# Mutating a minibinder against a carboxymuconolactone decarboxylase family protein

The target was a carboxymuconolactone decarboxylase family protein from Oceanospirillales.

Target sequence: MLIKPADPARLPIWLRWFFIRQERTYGQMLQPALMWARKPSLFVLFASTWATLSRKKSPLAPSLRALVQVYVARLNWCEFCVDLNSLTLIQQAGGEDKLTELDNWQTSDSFTTNEKVALAWTKAMSETGCPVTPELRAELKEHFSDQQIMELTALISFQNMSARFNAALDLPAQGLCEMPKKAR

Its binding site was largely helical. Aromatic and aliphatic side chains, including Trp14, Trp17, Phe18, Val44 and Leu45, lay among small residues such as Ser41, Ala47 and Ser48. Arg21, Glu151 and a loop bearing Arg55 and Lys57 supplied charge.

The binder was a 65-residue miniprotein with three helices.

Starting design: NMSLVELWTMIADGLAPTADPDDVAELKRLVAELDEAEDADDYSDEANRLRVESLSLIIRIIDNQ

This is the structural model for those sequences.
């Protein structure tokens, strides 16, 4: 890591309670969250954005969100993001098959039409110099409501920001997903 | 997954020992009202107002620490 994350023992108590809960969930404290915790108000904005995007009443299915997040992580070479989001994806029905076949998503039978459209949107948004075409925009509107498009686009944008932050600071994978790295 | 209400409730509880007790009480009230508003209509203007007010208050308390 380029810089040291916040020391959990020196955090304000309200931040320590968050990391105690995170440790119960994942078996360890997550280094990217500790990095954001170096500035507590930025941490709150960051954590609140993830909580909003992943809320129970989200218009996007949890499996679709996890799939898009893994794909952004792979496209940005964020080893931590791949690790965390692969764990989330494999907890969904059919998630292991989707993770295994993600490199071949265009022709794979493991993905629905809606999932392939979302992956195409993700690729166009994430790759530098890849234009978002009128044809892709039209296809997106055929498969998703306006609210789904707004929140899908926000999710992809925010995951790209998070992945770039983690990759730039050299935040490592933490062994969260037990799937082989080749499959991830 | 920690919801927004769960996250902000935990923050309010953790701020209580060191923050202005009136601010903590107001934050807890706003977050409890948000919980009810989200159950009623997640996209309502009331839910959105409570989100903005709660978040603004959290940030103000933290930045004053």
């Amino acid at each position: 890591m380029l810089i040291k994350p916040a020391d959990p023992a020196r955090l304000p108590i309200w931040l320590r309670w968050f990391f105690i809960r995170q440790e119960r969930t994942y078996g360890q404290m997550l280094q990217p969250a500790l990095m954001w915790a170096r500035k507590p108000s930025l941490f709150v904005l960051f954590a609140s954005t993830w909580a909003t995007l992943s809320r129970k009443k989200s218009p996007l299915a949890p499996s679709l969100r996890a799939l898009v997040q893994v794909y952004v992580a792979r496209l940005n070479w964020c080893e931590f993001c791949v690790d965390l989001n692969s764990l989330t994806l494999i907890q969904q029905a059919g998630g292991e098959d989707k993770l295994t076949e993600l490199d071949n998503w265009q022709t794979s039978d493991s993905f629905t039409t809606n999932e392939k459209v979302a992956l195409a949107w993700t690729k166009a948004m994430s790759e530098t110099g890849c234009p978002v075409t009128p044809e892709l925009r039209a296809e997106l509107k055929e498969h998703f409501s306006d609210q789904q498009i707004m929140e899908l686009t926000a999710l992809i944008s925010f995951q790209n920001m998070s992945a770039r932050f983690n990759a730039a600071l050299d935040l490592p994978a933490q062994g969260l997903c037990e799937m082989p790295k080749k499959a991830r | 997954n920690m919801s927004l209400v769960e996250l902000w409730t935990m923050i309010a509880d953790g701020l209580a020992p060191t923050a202005d007790p009136d601010d903590v009480a107001e934050l807890k009230r706003l977050v409890a009202e948000l919980d009810e508003a989200e159950d009623a209509d997640d996209y309502s203007d009331e839910a959105n107002r409570l989100r903005v007010e709660s978040l603004s208050l959290i940030i103000r308390i933290i930045d004053n620490q």

Its first and third helices covered the target's hydrophobic surface, while the end of its second helix and the following loop met the charged target loop. All structures and outcomes here were computed, and none was checked by experiment. Each trial was made on the best design so far and compared with it.

## Trial 1: L4Y + D42E

L4Y + D42E came out behind the starting design in the prediction. Leu4, in the binder's first helix, had rested against target Ser48 and Ala51, whereas tyrosine met Thr52 instead. In the binder's loop, Glu42 kept the salt bridge that Asp42 had made with target Arg55 but no longer lay against Lys57. Binder Met2, Asp13 and Asp39 also lost contacts. The ring may have been too bulky for leucine's place, although the two mutations were not separated. Both were dropped.

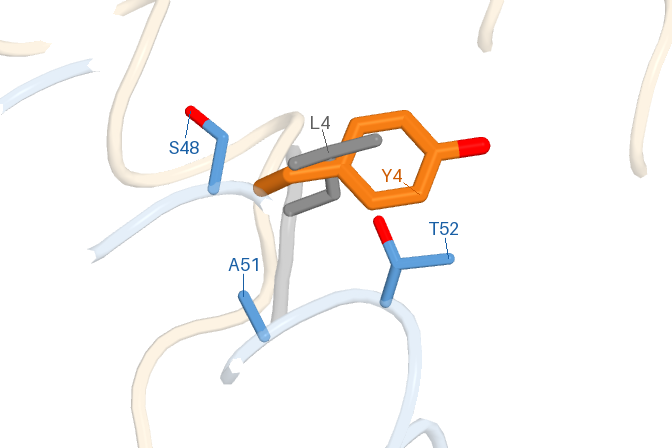
L4Y near target Ser48, Ala51 and Thr52, with the old side chain in gray, the new one in orange and target residues in blue. Throughout, dashed lines are the polar contacts of just the one model drawn; a bond that most other predictions lack is treated as absent in the text.

## Trial 2: I11A + Y43R

The predicted effect of I11A + Y43R was negative. Ile11, in the binder's first helix, had packed against target Trp14 and Val44, but alanine only grazed Trp14. The binder's loop residue Tyr43 had hydrogen-bonded to target Arg55 and Glu151 and leaned on Gln147, while arginine found no lasting partner. Lost hydrophobic burial and a positive charge placed near Arg55 were both plausible causes. Neither mutation was kept.

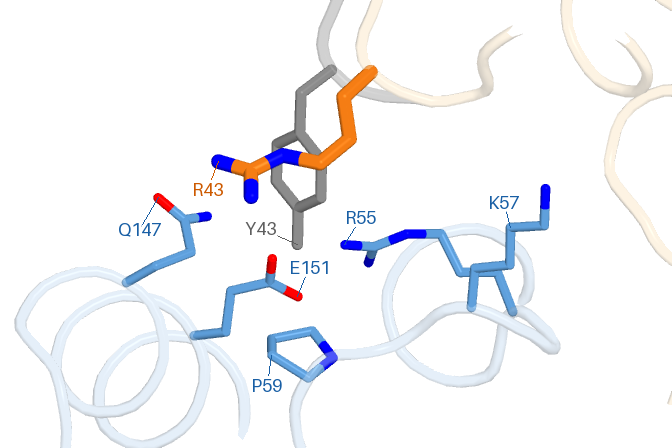
Y43R beside target Arg55, Lys57, Pro59, Gln147 and Glu151.

## Trial 3: L7M

L7M was predicted to be tolerated, with no real gain or loss. Leu7, in the binder's first helix, had touched target Phe18 and Ala47, and methionine retained only Ala47. Binder Ile58 also lost touch with target Val44. A flexible hydrophobic chain apparently served about as well as leucine, and the starting design stayed in place.

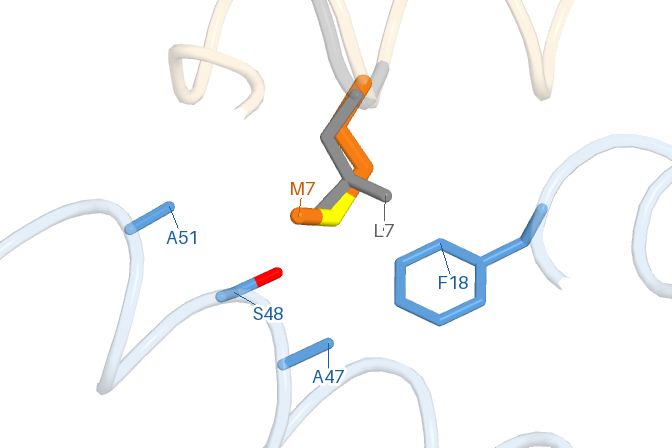
L7M with target Phe18, Ala47, Ser48 and Ala51.

## Trial 4: L7F

L7F scored above the starting design. Phenylalanine preserved leucine's contacts with target Phe18 and Ala47 and also reached Trp14, Phe43 and Val44. Its broad, nonpolar ring probably filled an aromatic-lined hollow that leucine had only partly occupied. Although binder Asp13 lost its contact with target Trp17, this became the best design so far.

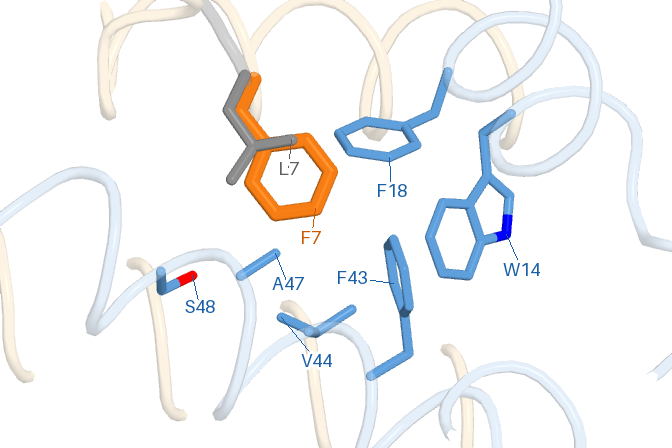
L7F among target Trp14, Phe18, Phe43, Val44, Ala47 and Ser48.

## Trial 5: N1Q + Y43D

N1Q + Y43D scored level with the L7F design. At the binder's N-terminus, Asn1 had only brushed target Thr25 and Tyr26, whereas glutamine hydrogen-bonded to Ser54. Aspartate at binder position 43 gave up tyrosine's contacts with target Arg55, Gln147 and Glu151. Either a gain offset a loss, or those tyrosine contacts contributed less than their appearance suggested. The pair was not carried forward.

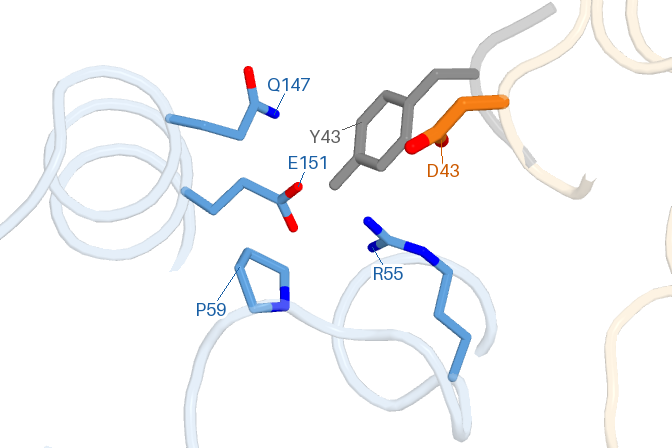
Y43D near target Arg55, Pro59, Gln147 and Glu151.

## Trial 6: E6D + Y43F

E6D + Y43F was predicted to be damaging. Glu6, in the binder's first helix, had formed a salt bridge with target Arg21, which the shorter aspartate did not maintain. Phenylalanine at binder position 43 still packed on target Gln147 but lacked the hydroxyl that had bonded to Arg55 and Glu151. Binder Phe7 also slipped away from target Trp14. With polar contacts removed at both mutated positions, the cost could not be assigned to either, and both were discarded.

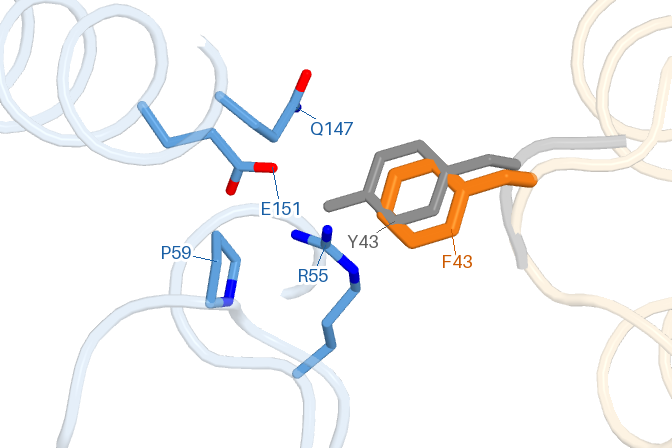
Y43F with target Arg55, Pro59, Gln147 and Glu151.

## Trial 7: I62L

I62L scored below the best design so far. Ile62, near the end of the binder's third helix, had fitted against target Trp14 and Pro40, and leucine held only Trp14. Because these side chains are isomers, shape was the likely cause: moving the branch away from the backbone seemed to spoil the fit against the proline. Isoleucine was retained.

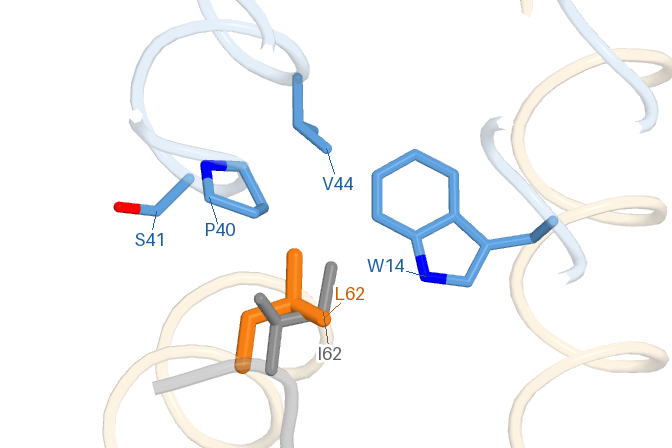
I62L next to target Trp14, Pro40, Ser41 and Val44.

## Trial 8: D42E + I62V

D42E + I62V came out ahead in the prediction. Valine, which like isoleucine branches at the beta carbon, kept target Trp14 and Pro40 and added Ser41. Binder Glu42 preserved the salt bridge to target Arg55 and packed along that residue rather than Lys57. Meanwhile, binder Tyr43 lost its hydrogen bond to target Glu151. D42E had also appeared in the unfavorable first trial, but neither mutation was tested alone, so the credit belonged to the pair. Both joined L7F in the best design so far.

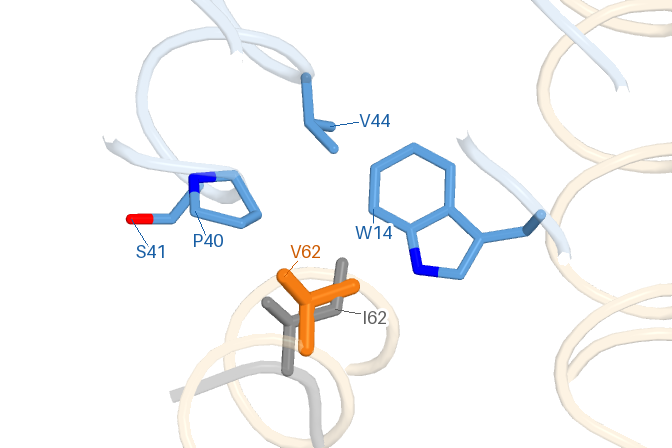
I62V next to target Trp14, Pro40, Ser41 and Val44.

## Trial 9: D63E

The predicted effect of D63E was neutral. Asp63, in the binder's third helix, had made a salt bridge with target Lys39 and a hydrogen bond with Ser41. Glutamate kept both and added packing against Ser41, while binder Glu42 regained contact with target Lys57. Either acid seemed to suit this polar edge, and the mutation was not adopted here.

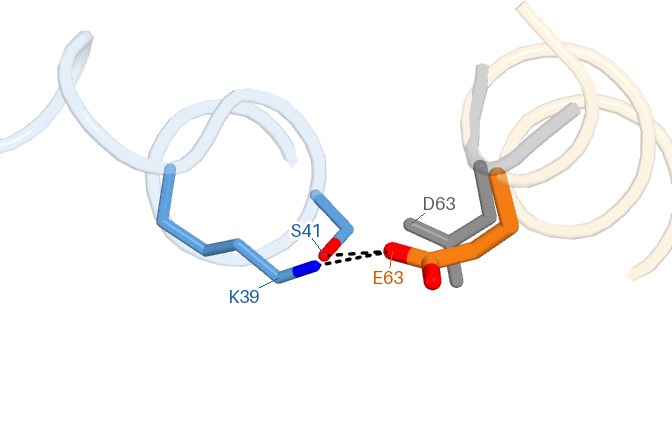
D63E with target Lys39 and Ser41.

## Trial 10: I11R + D13L

I11R + D13L fell far behind in the prediction. Binder Ile11 and Asp13 had rested on target Trp14 and Trp17, respectively. The mutant could not be placed on the target with confidence, leaving no new contacts to interpret. Forcing a long, charged arginine onto a hydrophobic surface was a plausible cause, although D13L may have contributed. The pair was rejected.

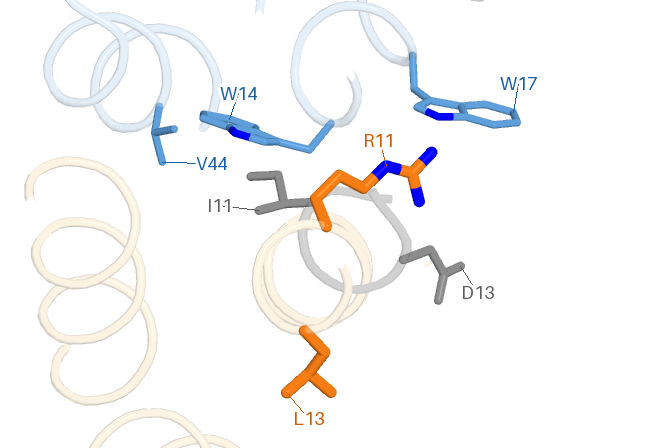
I11R + D13L with target Trp14, Trp17 and Val44.

## Trial 11: S3W + Y43I

S3W + Y43I scored below the best design so far. Ser3, just before the binder's first helix, had scarcely met target Ala51, and tryptophan reached Lys56. Isoleucine at binder position 43 lost tyrosine's hydrogen bond to target Arg55 and its packing on Gln147. Elsewhere, binder Phe7 lost target Trp14, and binder Glu42 shifted its packing from Arg55 to Lys57. The new peripheral contact apparently did not repay these losses, and neither mutation was kept.

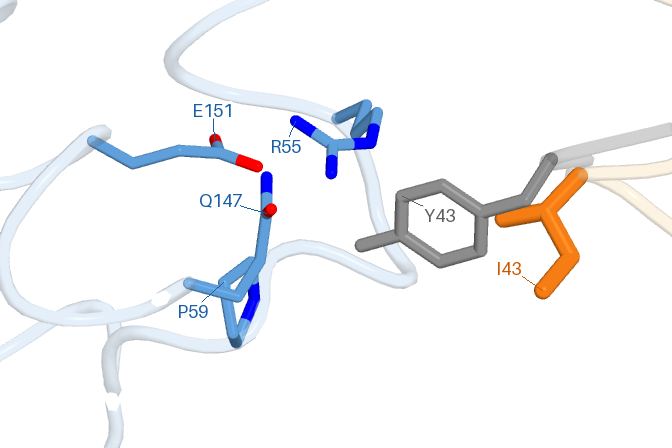
Y43I near target Arg55, Pro59, Gln147 and Glu151.

## Trial 12: N1Q

N1Q alone left the prediction essentially unchanged. Binder Asn1 had lightly touched target Tyr26 and Ser54, whereas glutamine packed on Ser54 and hydrogen-bonded to it. A bond at a flexible terminus competes with water and may be worth little. This also hinted that Y43D had been tolerated in trial 5 without much compensation, although the background differed. Asn1 remained.

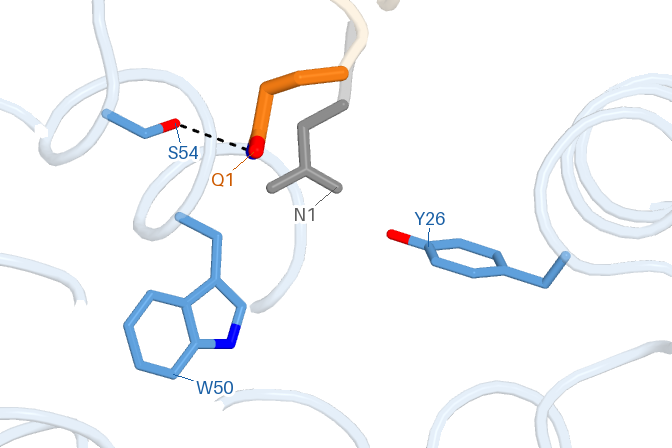
N1Q with target Tyr26, Trp50 and Ser54.

## Trial 13: I61L + D63E

I61L + D63E was predicted to be advantageous. Position 61, in the binder's third helix, made no persistent target contact as either isoleucine or leucine. Glu63 packed on target Ser41 but lacked aspartate's salt bridge to Lys39 and hydrogen bond to Ser41. Binder Leu15 and Val62 also lost contact with target Trp14 and Ser41, respectively.

The contacts did not explain the gain. Since D63E alone had been neutral on the same design, I61L or the combination was probably responsible, perhaps through leucine's greater helix propensity. Both mutations were carried forward.

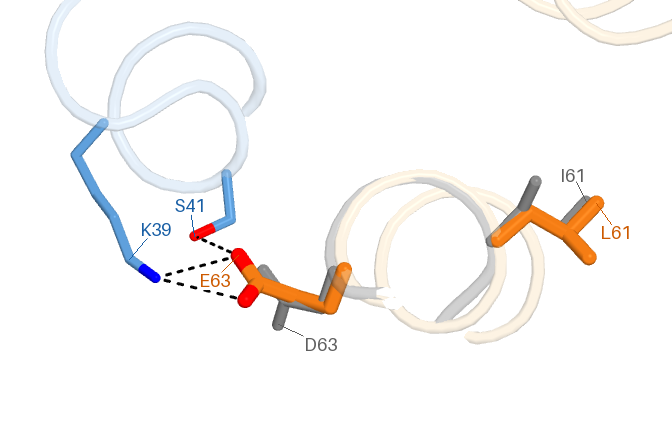
I61L + D63E with target Lys39 and Ser41.

## Trial 14: F7Y + I11S

The predicted effect of F7Y + I11S was strongly negative. Binder Tyr7 retained phenylalanine's contacts with target Phe18, Phe43, Val44 and Ala47 but lost Trp14. Binder Ser11 barely reached Trp14 and gave up isoleucine's packing on Val44. Both mutations brought hydroxyls onto a nonpolar surface, where shedding water is costly, and serine also removed bulk. Their separate shares were unknown, and both were dropped.

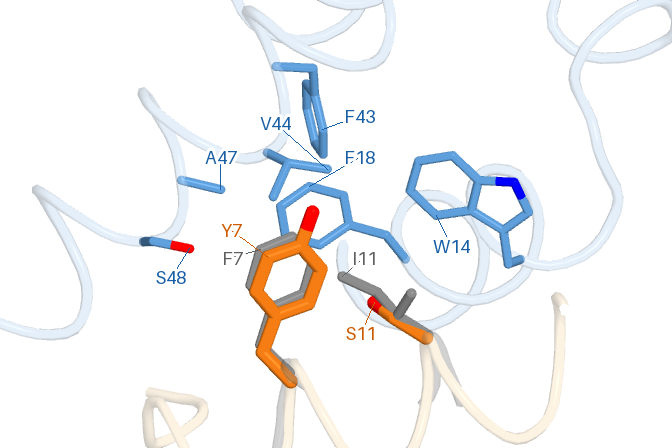
F7Y + I11S among target Trp14, Phe18, Phe43, Val44, Ala47 and Ser48.

## Trial 15: F7I

F7I came out behind in the prediction. Isoleucine touched only target Ala47, abandoning the ring's contacts with Trp14, Phe18, Phe43 and Val44. Binder Leu15 and Val62 recovered their earlier contacts, while binder Tyr43 lost target Gln147. Together with the leucine and methionine results, this suggested that hydrophobicity alone could not match phenylalanine's size and flat shape. Phe7 stayed.

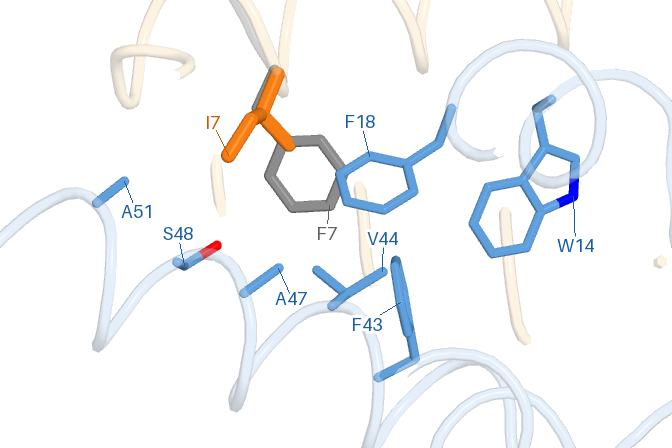
F7I among target Trp14, Phe18, Phe43, Val44, Ala47, Ser48 and Ala51.

## The final design

The best design overall came from trial 13 and carried L7F + D42E + I61L + I62V + D63E. It scored far above the start, with a confidently predicted interface.

Final design: NMSLVEFWTMIADGLAPTADPDDVAELKRLVAELDEAEDADEYSDEANRLRVESLSLIIRLVENQ

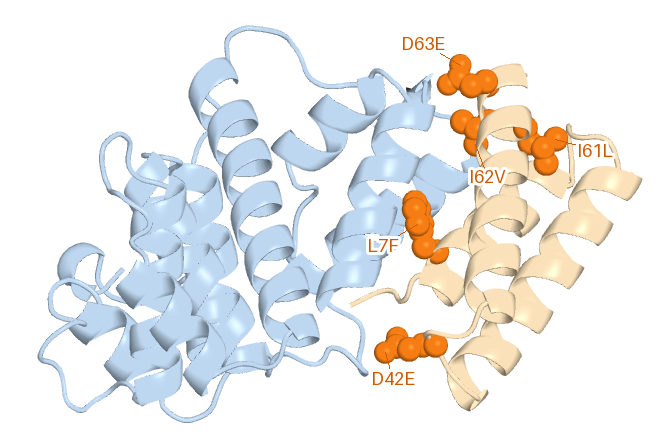
The final complex, with the target in pale blue, the binder in pale orange and the side chains that differ from the start as orange spheres.

## What this target wants from a binder

The predictions favored a closely fitted hydrophobic center. The clearest preference was phenylalanine at binder position 7, against target Trp14, Phe18, Phe43, Val44 and Ala47. Isoleucine suited binder position 11, where small, polar or charged replacements all fared worse, though always alongside another mutation. Binder position 62 appeared to prefer a beta-branched residue against target Trp14 and Pro40. Binder Met10, Leu55, Ile58 and Ile59 completed this surface but were never varied.

Around the rim, the favored design kept binder Leu4 against target Ser48 and Ala51, Glu6 paired with target Arg21, and an acid at position 42 paired with target Arg55. Tyrosine was a reasonable choice at binder position 43, though apparently not essential. Leu61 with Glu63 was favored as a pair, for reasons the contacts left open.

The predictions argued against aliphatic replacements for Phe7, leucine at position 62, and hydroxyls or charge in the hydrophobic center. Extra contacts at the binder's N-terminus brought no predicted advantage.